# Nanobody design against the putative regulatory protein MalR

The target is MalR, a putative regulatory protein, and the sequence used here may represent a single domain of it. The site is largely helical, with adjoining loop and strand residues, and it mixes aromatic, aliphatic and charged side chains. The binder is a 114-residue nanobody (VHH).

Target sequence: MIDFESKFGKCPMYYTMSAVEGKWKWIILWEIYKAEVIRYNKLREELQPIAHKTLSKQLKELETSKLIHREQYNEVPPKVEYSLTNEGKTLIPILELMYQWGEKHIPKKE

Starting nanobody sequence: DVQLQESGGGLVQAGGSLRLSCAASGSIDSLLKIGWWRQAPGKEREFVARIFLKEDIGLADSVKGRFTISIDSAENTLALQMNRLKPEDTAVYYCFAYKGGEYWGQGTQVTVSS

Modelled complex:
């Protein structure tokens, strides 16, 4: 029996989808790129209704994949900021195309 | 490729104003992002202001209320109006644009004396 990994494990499309999966990671990358540098609380505000636990998990996964950079400043209260890594920036042309496609296909309100 | 050329830098007393301009070789309206970054001596380049998708304006907290960013589509230029300048605004100011890749100008010096 051919399992999924033996058939698609080396597929570049599958690799990309696995690295940035779910509805939030693409949107997070877009918002971070738009802002250049963004604080955690501001990012959560822009992405409401995202739950804190969900955002924290998504950000940790993106950081582990080396797509975003997390910087913490030792002040009171602590300031945490996010930005894209150089690798993360290589995804922006894809996001730009995704945006353009969405812009053309989103139904207009009447 | 996008070529960017800054102008308008100079020496100004604290509290004064300057207007920076950035001319682009291609249509500014075709850019995903265009804006300004600055670099003081011995420091990392830092974000100042940008326009995203022609209309979404963002400014760094340190310049909000003092700086205004705008596009003149007729002149195909980006402007940064800098008011109530402070000595800590002293830096080389770089025009930045994104279209399939990152593009930077050569920079213009802004010096604010006390």
């Amino acid at each position: 029996m051919i399992d999924f990994e033996s058939k698609f494990g080396k597929c570049p499309m599958y690799y990309t989808m696995s690295a940035v999966e779910g509805k939030w990671k693409w949107i997070i990358l877009w918002e971070i790129y738009k802002a250049e540098v963004i604080r955690y609380n501001k990012l959560r505000e822009e992405l409401q209704p995202i739950a804190h636990k969900t955002l924290s998990k998504q950000l940790k996964e993106l950081e582990t994949s080396k797509l975003i950079h997390r910087e913490q400043y030792n002040e009171v209260p602590p300031k945490v900021e996010y930005s894209l890594t150089n690798e993360g920036k290589t995804l922006i042309p894809i996001l730009e195309l995704m945006y353009q496609w969405g812009e053309k296909h989103i139904p207009k309100k009447e | 490729d996008v070529q960017l050329q800054e102008s308008g830098g100079g020496l100004v007393q604290a509290g004064g104003s300057l207007r920076l301009s950035c001319a682009a070789s291609g249509s500014i309206d075709s850019l995903l992002k265009i804006g300004w970054w600055r670099q003081a001596p011995g420091k990392e380049r830092e974000f100042v202001a940008r326009i995203f998708l022609k209309e979404d304006i963002g400014l760094a907290d340190s310049v909000k209320g003092r700086f205004t960013i705008s596009i003149d589509s007729a002149e195909n230029t980006l402007a940064l109006q800098m008011n109530r300048l402070k000595p800590e605004d002293t830096a080389v100011y770089y025009c930045f644009a994104y279209k399939g890749g990152e593009y930077w100008g050569q920079g213009t010096q802004v010096t604010v004396s006390s």

All structures and effects on binding described here come from computational prediction, not from laboratory measurement. Residues are numbered sequentially along each chain rather than by an antibody scheme. Every change is made in the nanobody, and each candidate is built on and compared with the baseline, the best design at that point.

## K33Y

The nanobody's K33, in CDR1, lies against target Y33, hydrogen bonds to its backbone and forms a salt bridge with target E36. Replacing it with tyrosine is predicted to destabilize the complex. The candidate has no reliable binding orientation, so its contacts cannot be read. A neutral ring cannot pair with E36 as lysine does, and it may also fit poorly in a space shaped around a slender chain.

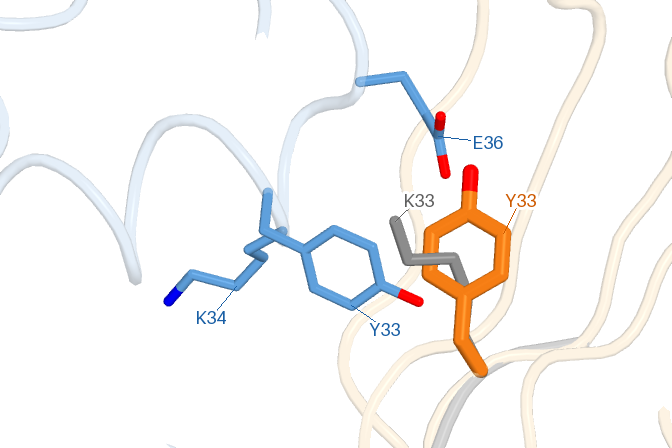
K33Y is shown near target Y33, K34 and E36, with the old side chain gray, the new one orange and target residues blue. The close-ups each come from a single predicted structure, whose polar contacts are dashed; the text follows the consensus of the predictions, so the two can differ.

## E102D

E102, in CDR3, forms a salt bridge with target K89. Aspartate keeps the charge on a side chain one carbon shorter. Computed binding goes down, and the nanobody's placement becomes uncertain. The shorter chain may struggle to reach K89, which suggests that a negative charge alone is not enough here.

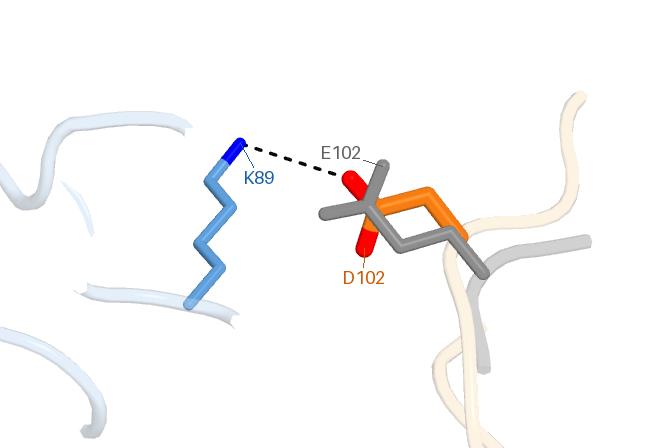
E102D is shown with target K89.

## G100H

G100, also in CDR3, only grazes target E96. With histidine in its place, predicted binding is essentially unchanged. The new residue makes the same marginal contact, so the position appears to have room for a ring without gaining from it. The baseline keeps glycine.

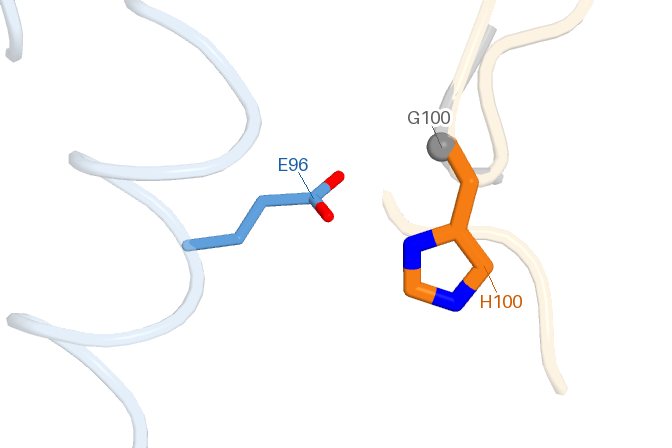
G100H is shown beside target E96.

## Y98M + E102W

Both changes fall in CDR3, where Y98 rests against target Y33 and I92 and E102 pairs with target K89. This candidate is expected to be a weaker binder, and no dependable arrangement of the two proteins emerges. Methionine gives up a flat aromatic surface, while tryptophan puts a bulky double ring in place of the charged group. Either change could be responsible, or both.

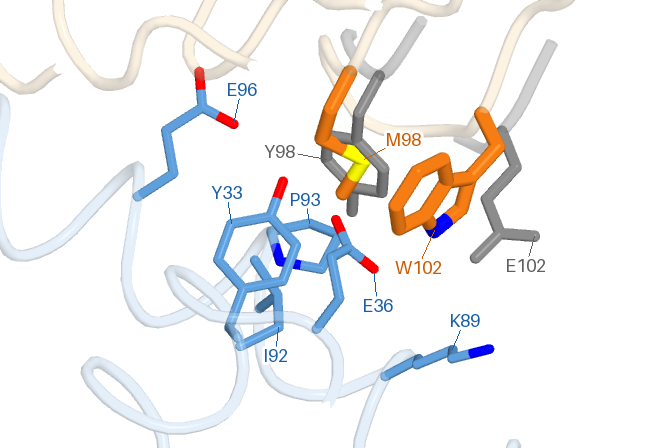
Y98M + E102W is shown with target Y33, E36, K89, I92, P93 and E96.

## F96I

F96, at the base of CDR3, makes only light contact with target E36. Isoleucine keeps the position hydrophobic but is smaller and branched. Predicted binding is weaker, and the docking is unresolved. So light a contact does little to explain the loss, although the ring might support neighboring nanobody side chains.

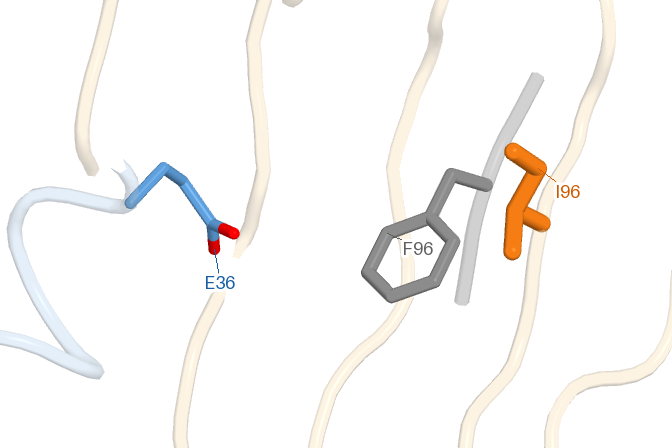
F96I is shown near target E36.

## K33D

This change puts aspartate in place of the CDR1 lysine that bonds to the backbone of target Y33 and pairs with target E36. It is predicted to destabilize the complex, leaving no trustworthy binding mode. The likely cost is a negative charge facing E36, on a side chain that also cannot donate the backbone hydrogen bond.

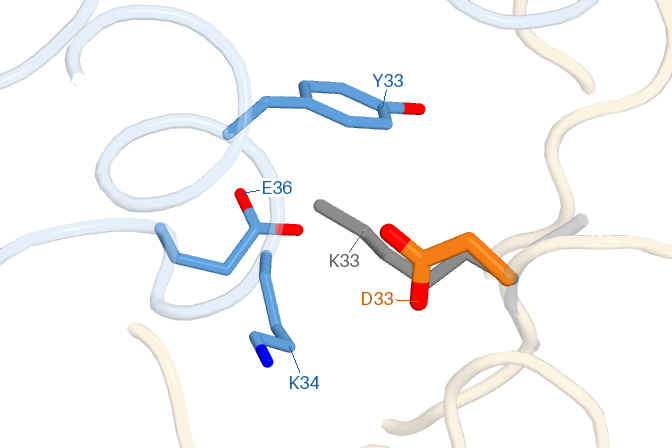
K33D is shown with target Y33, K34 and E36.

## F52L + Y98W

F52, in CDR2, sits against target W30, Y33 and K34, while Y98 in CDR3 covers target Y33 and I92. Shrinking the first to leucine and enlarging the second to tryptophan makes computed binding go down. The resulting interface is too uncertain to inspect. Both original rings touch target Y33, so the fit around it may be sensitive to shape, but the two effects cannot be separated.

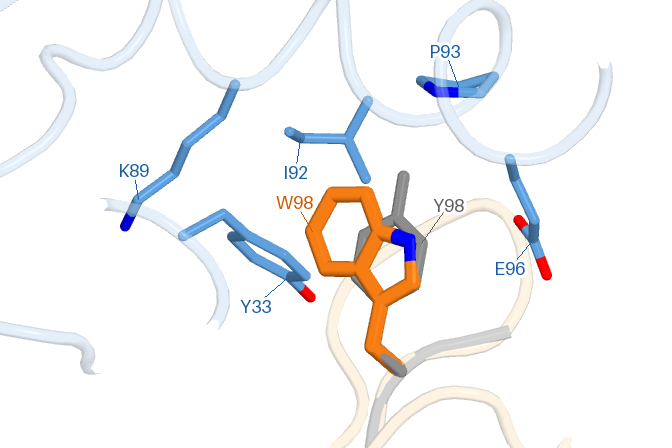
The Y98W change is shown among target Y33, K89, I92, P93 and E96.

## R50K + F52V

In CDR2, R50 touches target K34 and hydrogen bonds to its backbone, next to the contacts of F52 with target W30, Y33 and K34. The candidate with lysine and valine is expected to be a weaker binder, and it does not settle into a clear position. Lysine retains the charge but lacks arginine's broad array of hydrogen bond donors, and valine offers far less surface than phenylalanine. Either could contribute.

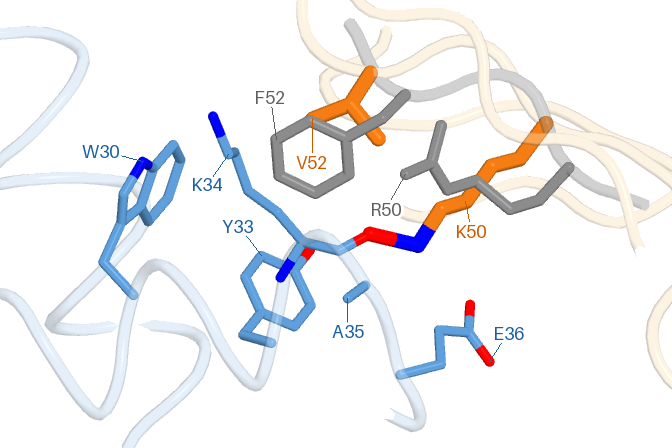
R50K + F52V is shown with target W30, Y33, K34, A35 and E36.

## R50L + E102D

These changes affect the CDR2 arginine that bonds to the backbone of target K34 and the CDR3 glutamate that pairs with target K89. Predicted binding is weaker, with no credible placement on the target. Leucine's side chain cannot form hydrogen bonds. However, E102D is already unfavorable alone, so this candidate says little about R50L.

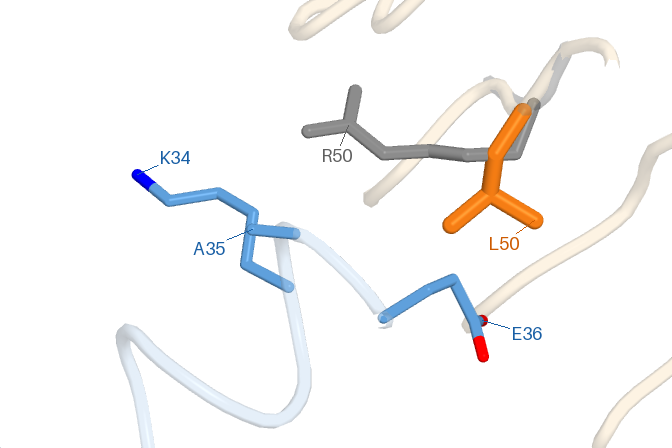
The R50L change is shown near target K34, A35 and E36.

## L32Y + R50D

L32, in CDR1, lies against target Y33 and E96, and R50 in CDR2 supplies the hydrogen bond to the backbone of target K34. Together, tyrosine and aspartate are predicted to destabilize the complex, whose geometry becomes ambiguous. Aspartate removes a donor and brings negative charge toward target E36, and tyrosine may crowd its neighbors. Neither is tested alone.

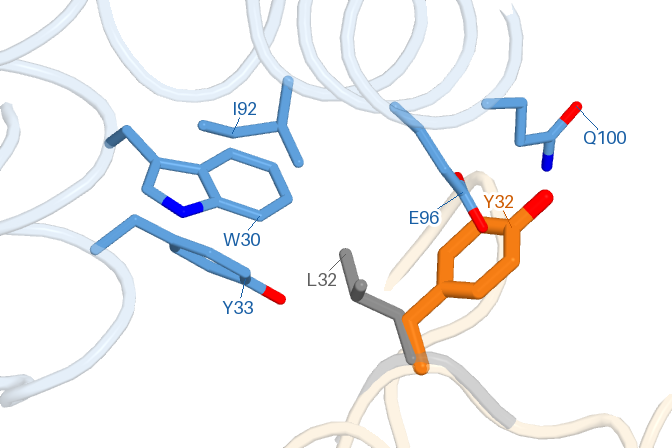
The L32Y change is shown with target W30, Y33, I92, E96 and Q100.

## L32R

Here arginine replaces the CDR1 leucine that touches target Y33 and E96. Computed binding goes up, and the candidate becomes the baseline.

R32 gives up the contact with target Y33, but it lies along E96 and forms a salt bridge with it. Elsewhere, the nanobody's framework residue F47 gains contact with target V37, while its L53 loses close contact with target Y99. The gain probably comes from giving an acidic side chain a charged partner where it previously faced only hydrocarbon.

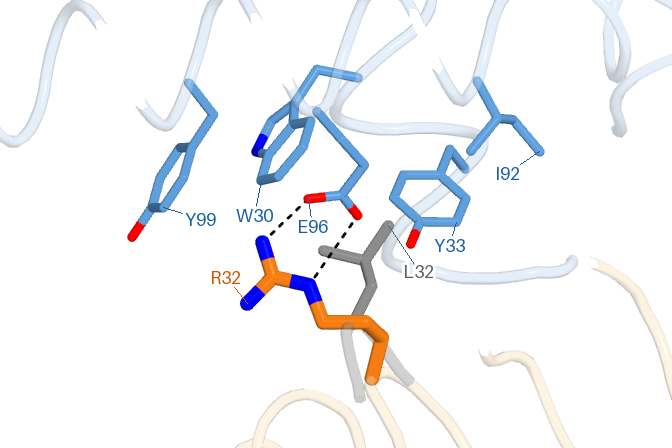
L32R is shown with target W30, Y33, I92, E96 and Y99.

## L53A

In the new baseline, L53 in CDR2 only brushes target Y99. Trimming it to alanine is predicted to stabilize the complex, and the change is carried forward with L32R.

A53 has no consistent contact with the target, and the salt bridge between the nanobody's D56 and target K34 disappears. The contacts therefore do not explain the improvement. One possibility is that a smaller side chain lets CDR2 settle more comfortably.

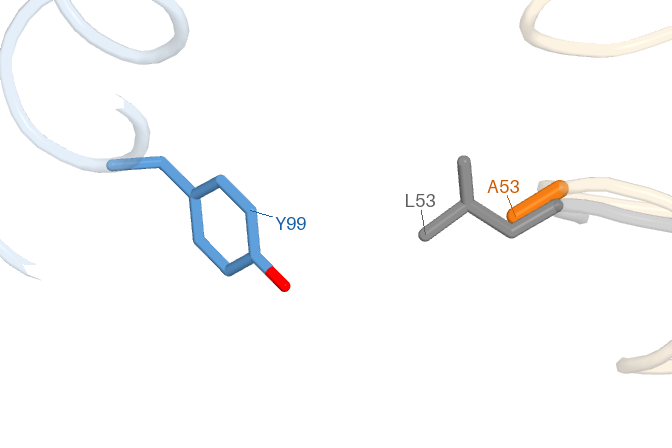
L53A is shown beside target Y99.

## R32L

This change restores the original CDR1 leucine in place of the arginine paired with target E96, while keeping A53. The candidate is expected to be a much weaker binder.

L32 returns to target Y33, and the nanobody's K33 gains close contact with target E36, but the salt bridge to E96 is gone. Both directions of the swap now agree, supporting the inference that pairing with E96 is worth more than leucine's hydrophobic contact. The baseline retains R32.

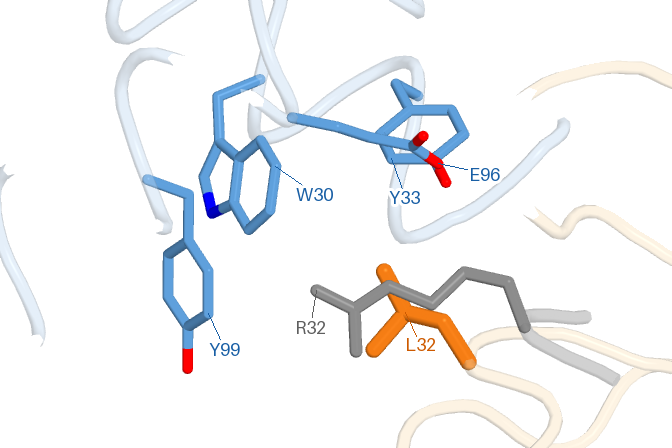
R32L is shown with target W30, Y33, E96 and Y99.

## F96Q

F96 in CDR3 now rests firmly against target E36. Glutamine offers a flexible polar side chain in place of the ring. Computed binding goes down sharply, and no reliable interface remains. Although glutamine could in principle hydrogen bond to E36, this result and F96I suggest that the ring's size and flat shape matter more.

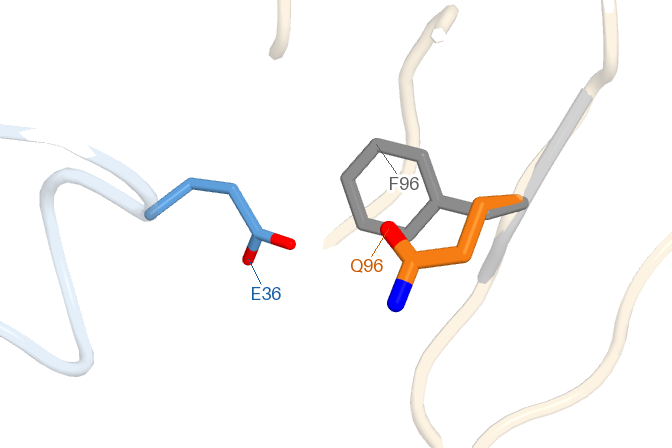
F96Q is shown next to target E36.

## F52Y

Tyrosine adds a single hydroxyl to the CDR2 ring that nestles against target W30, Y33 and K34. Predicted binding is far weaker, and the nanobody's orientation is poorly defined. The ring may sit too snugly to accept another atom, or the hydroxyl may be buried without a partner. A close fit would also be consistent with the earlier paired candidates carrying leucine or valine here.

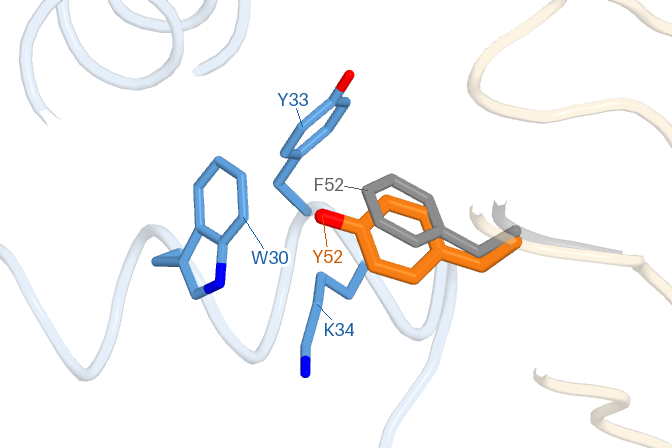
F52Y is shown against target W30, Y33 and K34.

## R50V

In the current baseline, R50 in CDR2 hydrogen bonds to the backbones of target K34 and A35 and touches A35. Valine is predicted to destabilize the complex severely, and no convincing bound structure is found. This is the first candidate to change R50 alone. It suggests that arginine's reach and hydrogen bond donors are important, in keeping with the earlier candidates carrying lysine, leucine or aspartate.

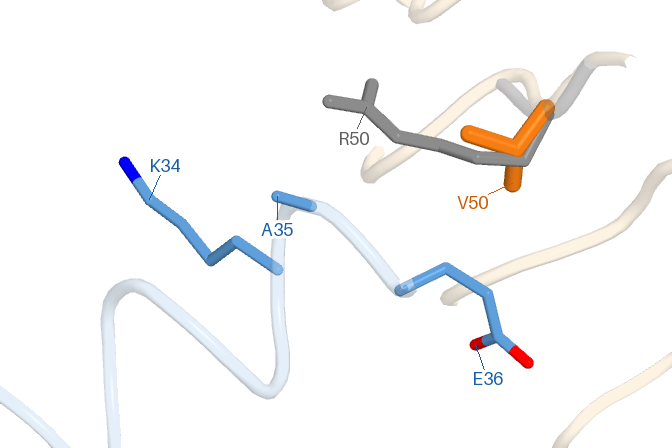
R50V is shown with target K34, A35 and E36.

## L31I + E102Y

L31, in CDR1, has no persistent contact with the target. E102 in CDR3 touches and pairs with target K89, but in this baseline it also sits close to the like charge of target E36. With isoleucine and tyrosine, predicted binding is stronger, and both changes enter the baseline.

I31 also stays clear of the target. Y102 loses the salt bridge but still lies against K89, and it hydrogen bonds to E36. Trading repulsion for a hydrogen bond is a plausible source of the gain, and tyrosine has the reach that aspartate lacks. An indirect contribution from L31I cannot be excluded, because neither change is tested alone.

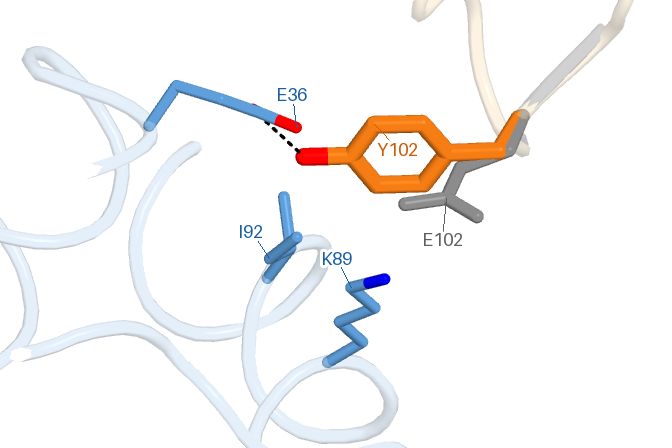
The E102Y change is shown with target E36, K89 and I92.

## K33R

Arginine keeps the positive charge of the CDR1 lysine, which still touches target Y33, bonds to its backbone and pairs with target E36. This candidate is expected to be a far weaker binder, and its placement cannot be trusted. Taken with tyrosine and aspartate, the result suggests that the position needs lysine's compact charged tip, and that the broader guanidinium group does not fit.

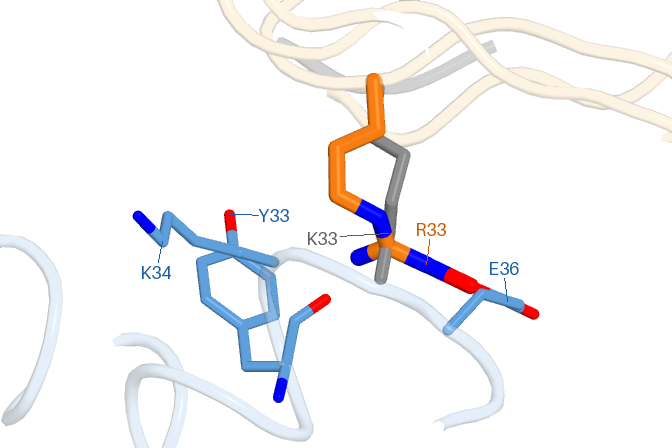
K33R is shown with target Y33, K34 and E36.

## The final design

The best design overall carries L31I + L32R + L53A + E102Y. Its predicted binding is far stronger than that of the starting nanobody, and its interface is modelled with confidence.

Final nanobody sequence: DVQLQESGGGLVQAGGSLRLSCAASGSIDSIRKIGWWRQAPGKEREFVARIFAKEDIGLADSVKGRFTISIDSAENTLALQMNRLKPEDTAVYYCFAYKGGYYWGQGTQVTVSS

The framework contributes alongside the CDRs. The nanobody's W37 and F47 both lie against target E36 and V37, and W37 also hydrogen bonds to E36. Its D61 forms a salt bridge with target R39, though it sits near the like charge of target E81. No candidate changes these framework positions, so their importance is untested.

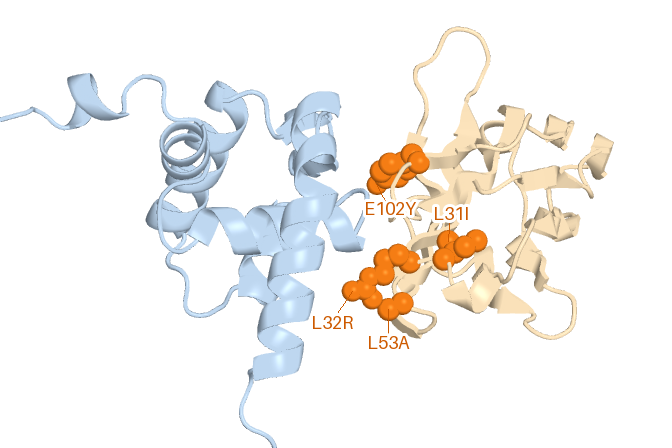
The whole final complex is shown with the target pale blue, the nanobody pale orange and the side chains that differ from the start as orange spheres.

## What the predictions favor against MalR

The modelled interface centers on target Y33 and E36. The predictions favor lysine at nanobody position 33, which engages both, and arginine at 32 to pair with target E96. They also favor arginine at 50, where it reaches the backbone of target K34 and A35.

Aromatic side chains supply much of the remaining fit. Phenylalanine is preferred at nanobody position 52, against target W30, Y33 and K34, and at 96, against target E36. Tyrosine suits 98, over target Y33 and I92, and 102, between target E36 and K89, although the evidence for both comes from paired changes. Away from the core, alanine is favored over leucine at 53, and 100 accepts glycine or histidine.

The predictions argue against placing acidic side chains near target E36, leaving target E96 without a charged partner, or replacing the rings that line the interface. Chemical similarity is a poor guide at these close contacts: K33R, F52Y and E102D are all conservative changes, yet each weakens computed binding.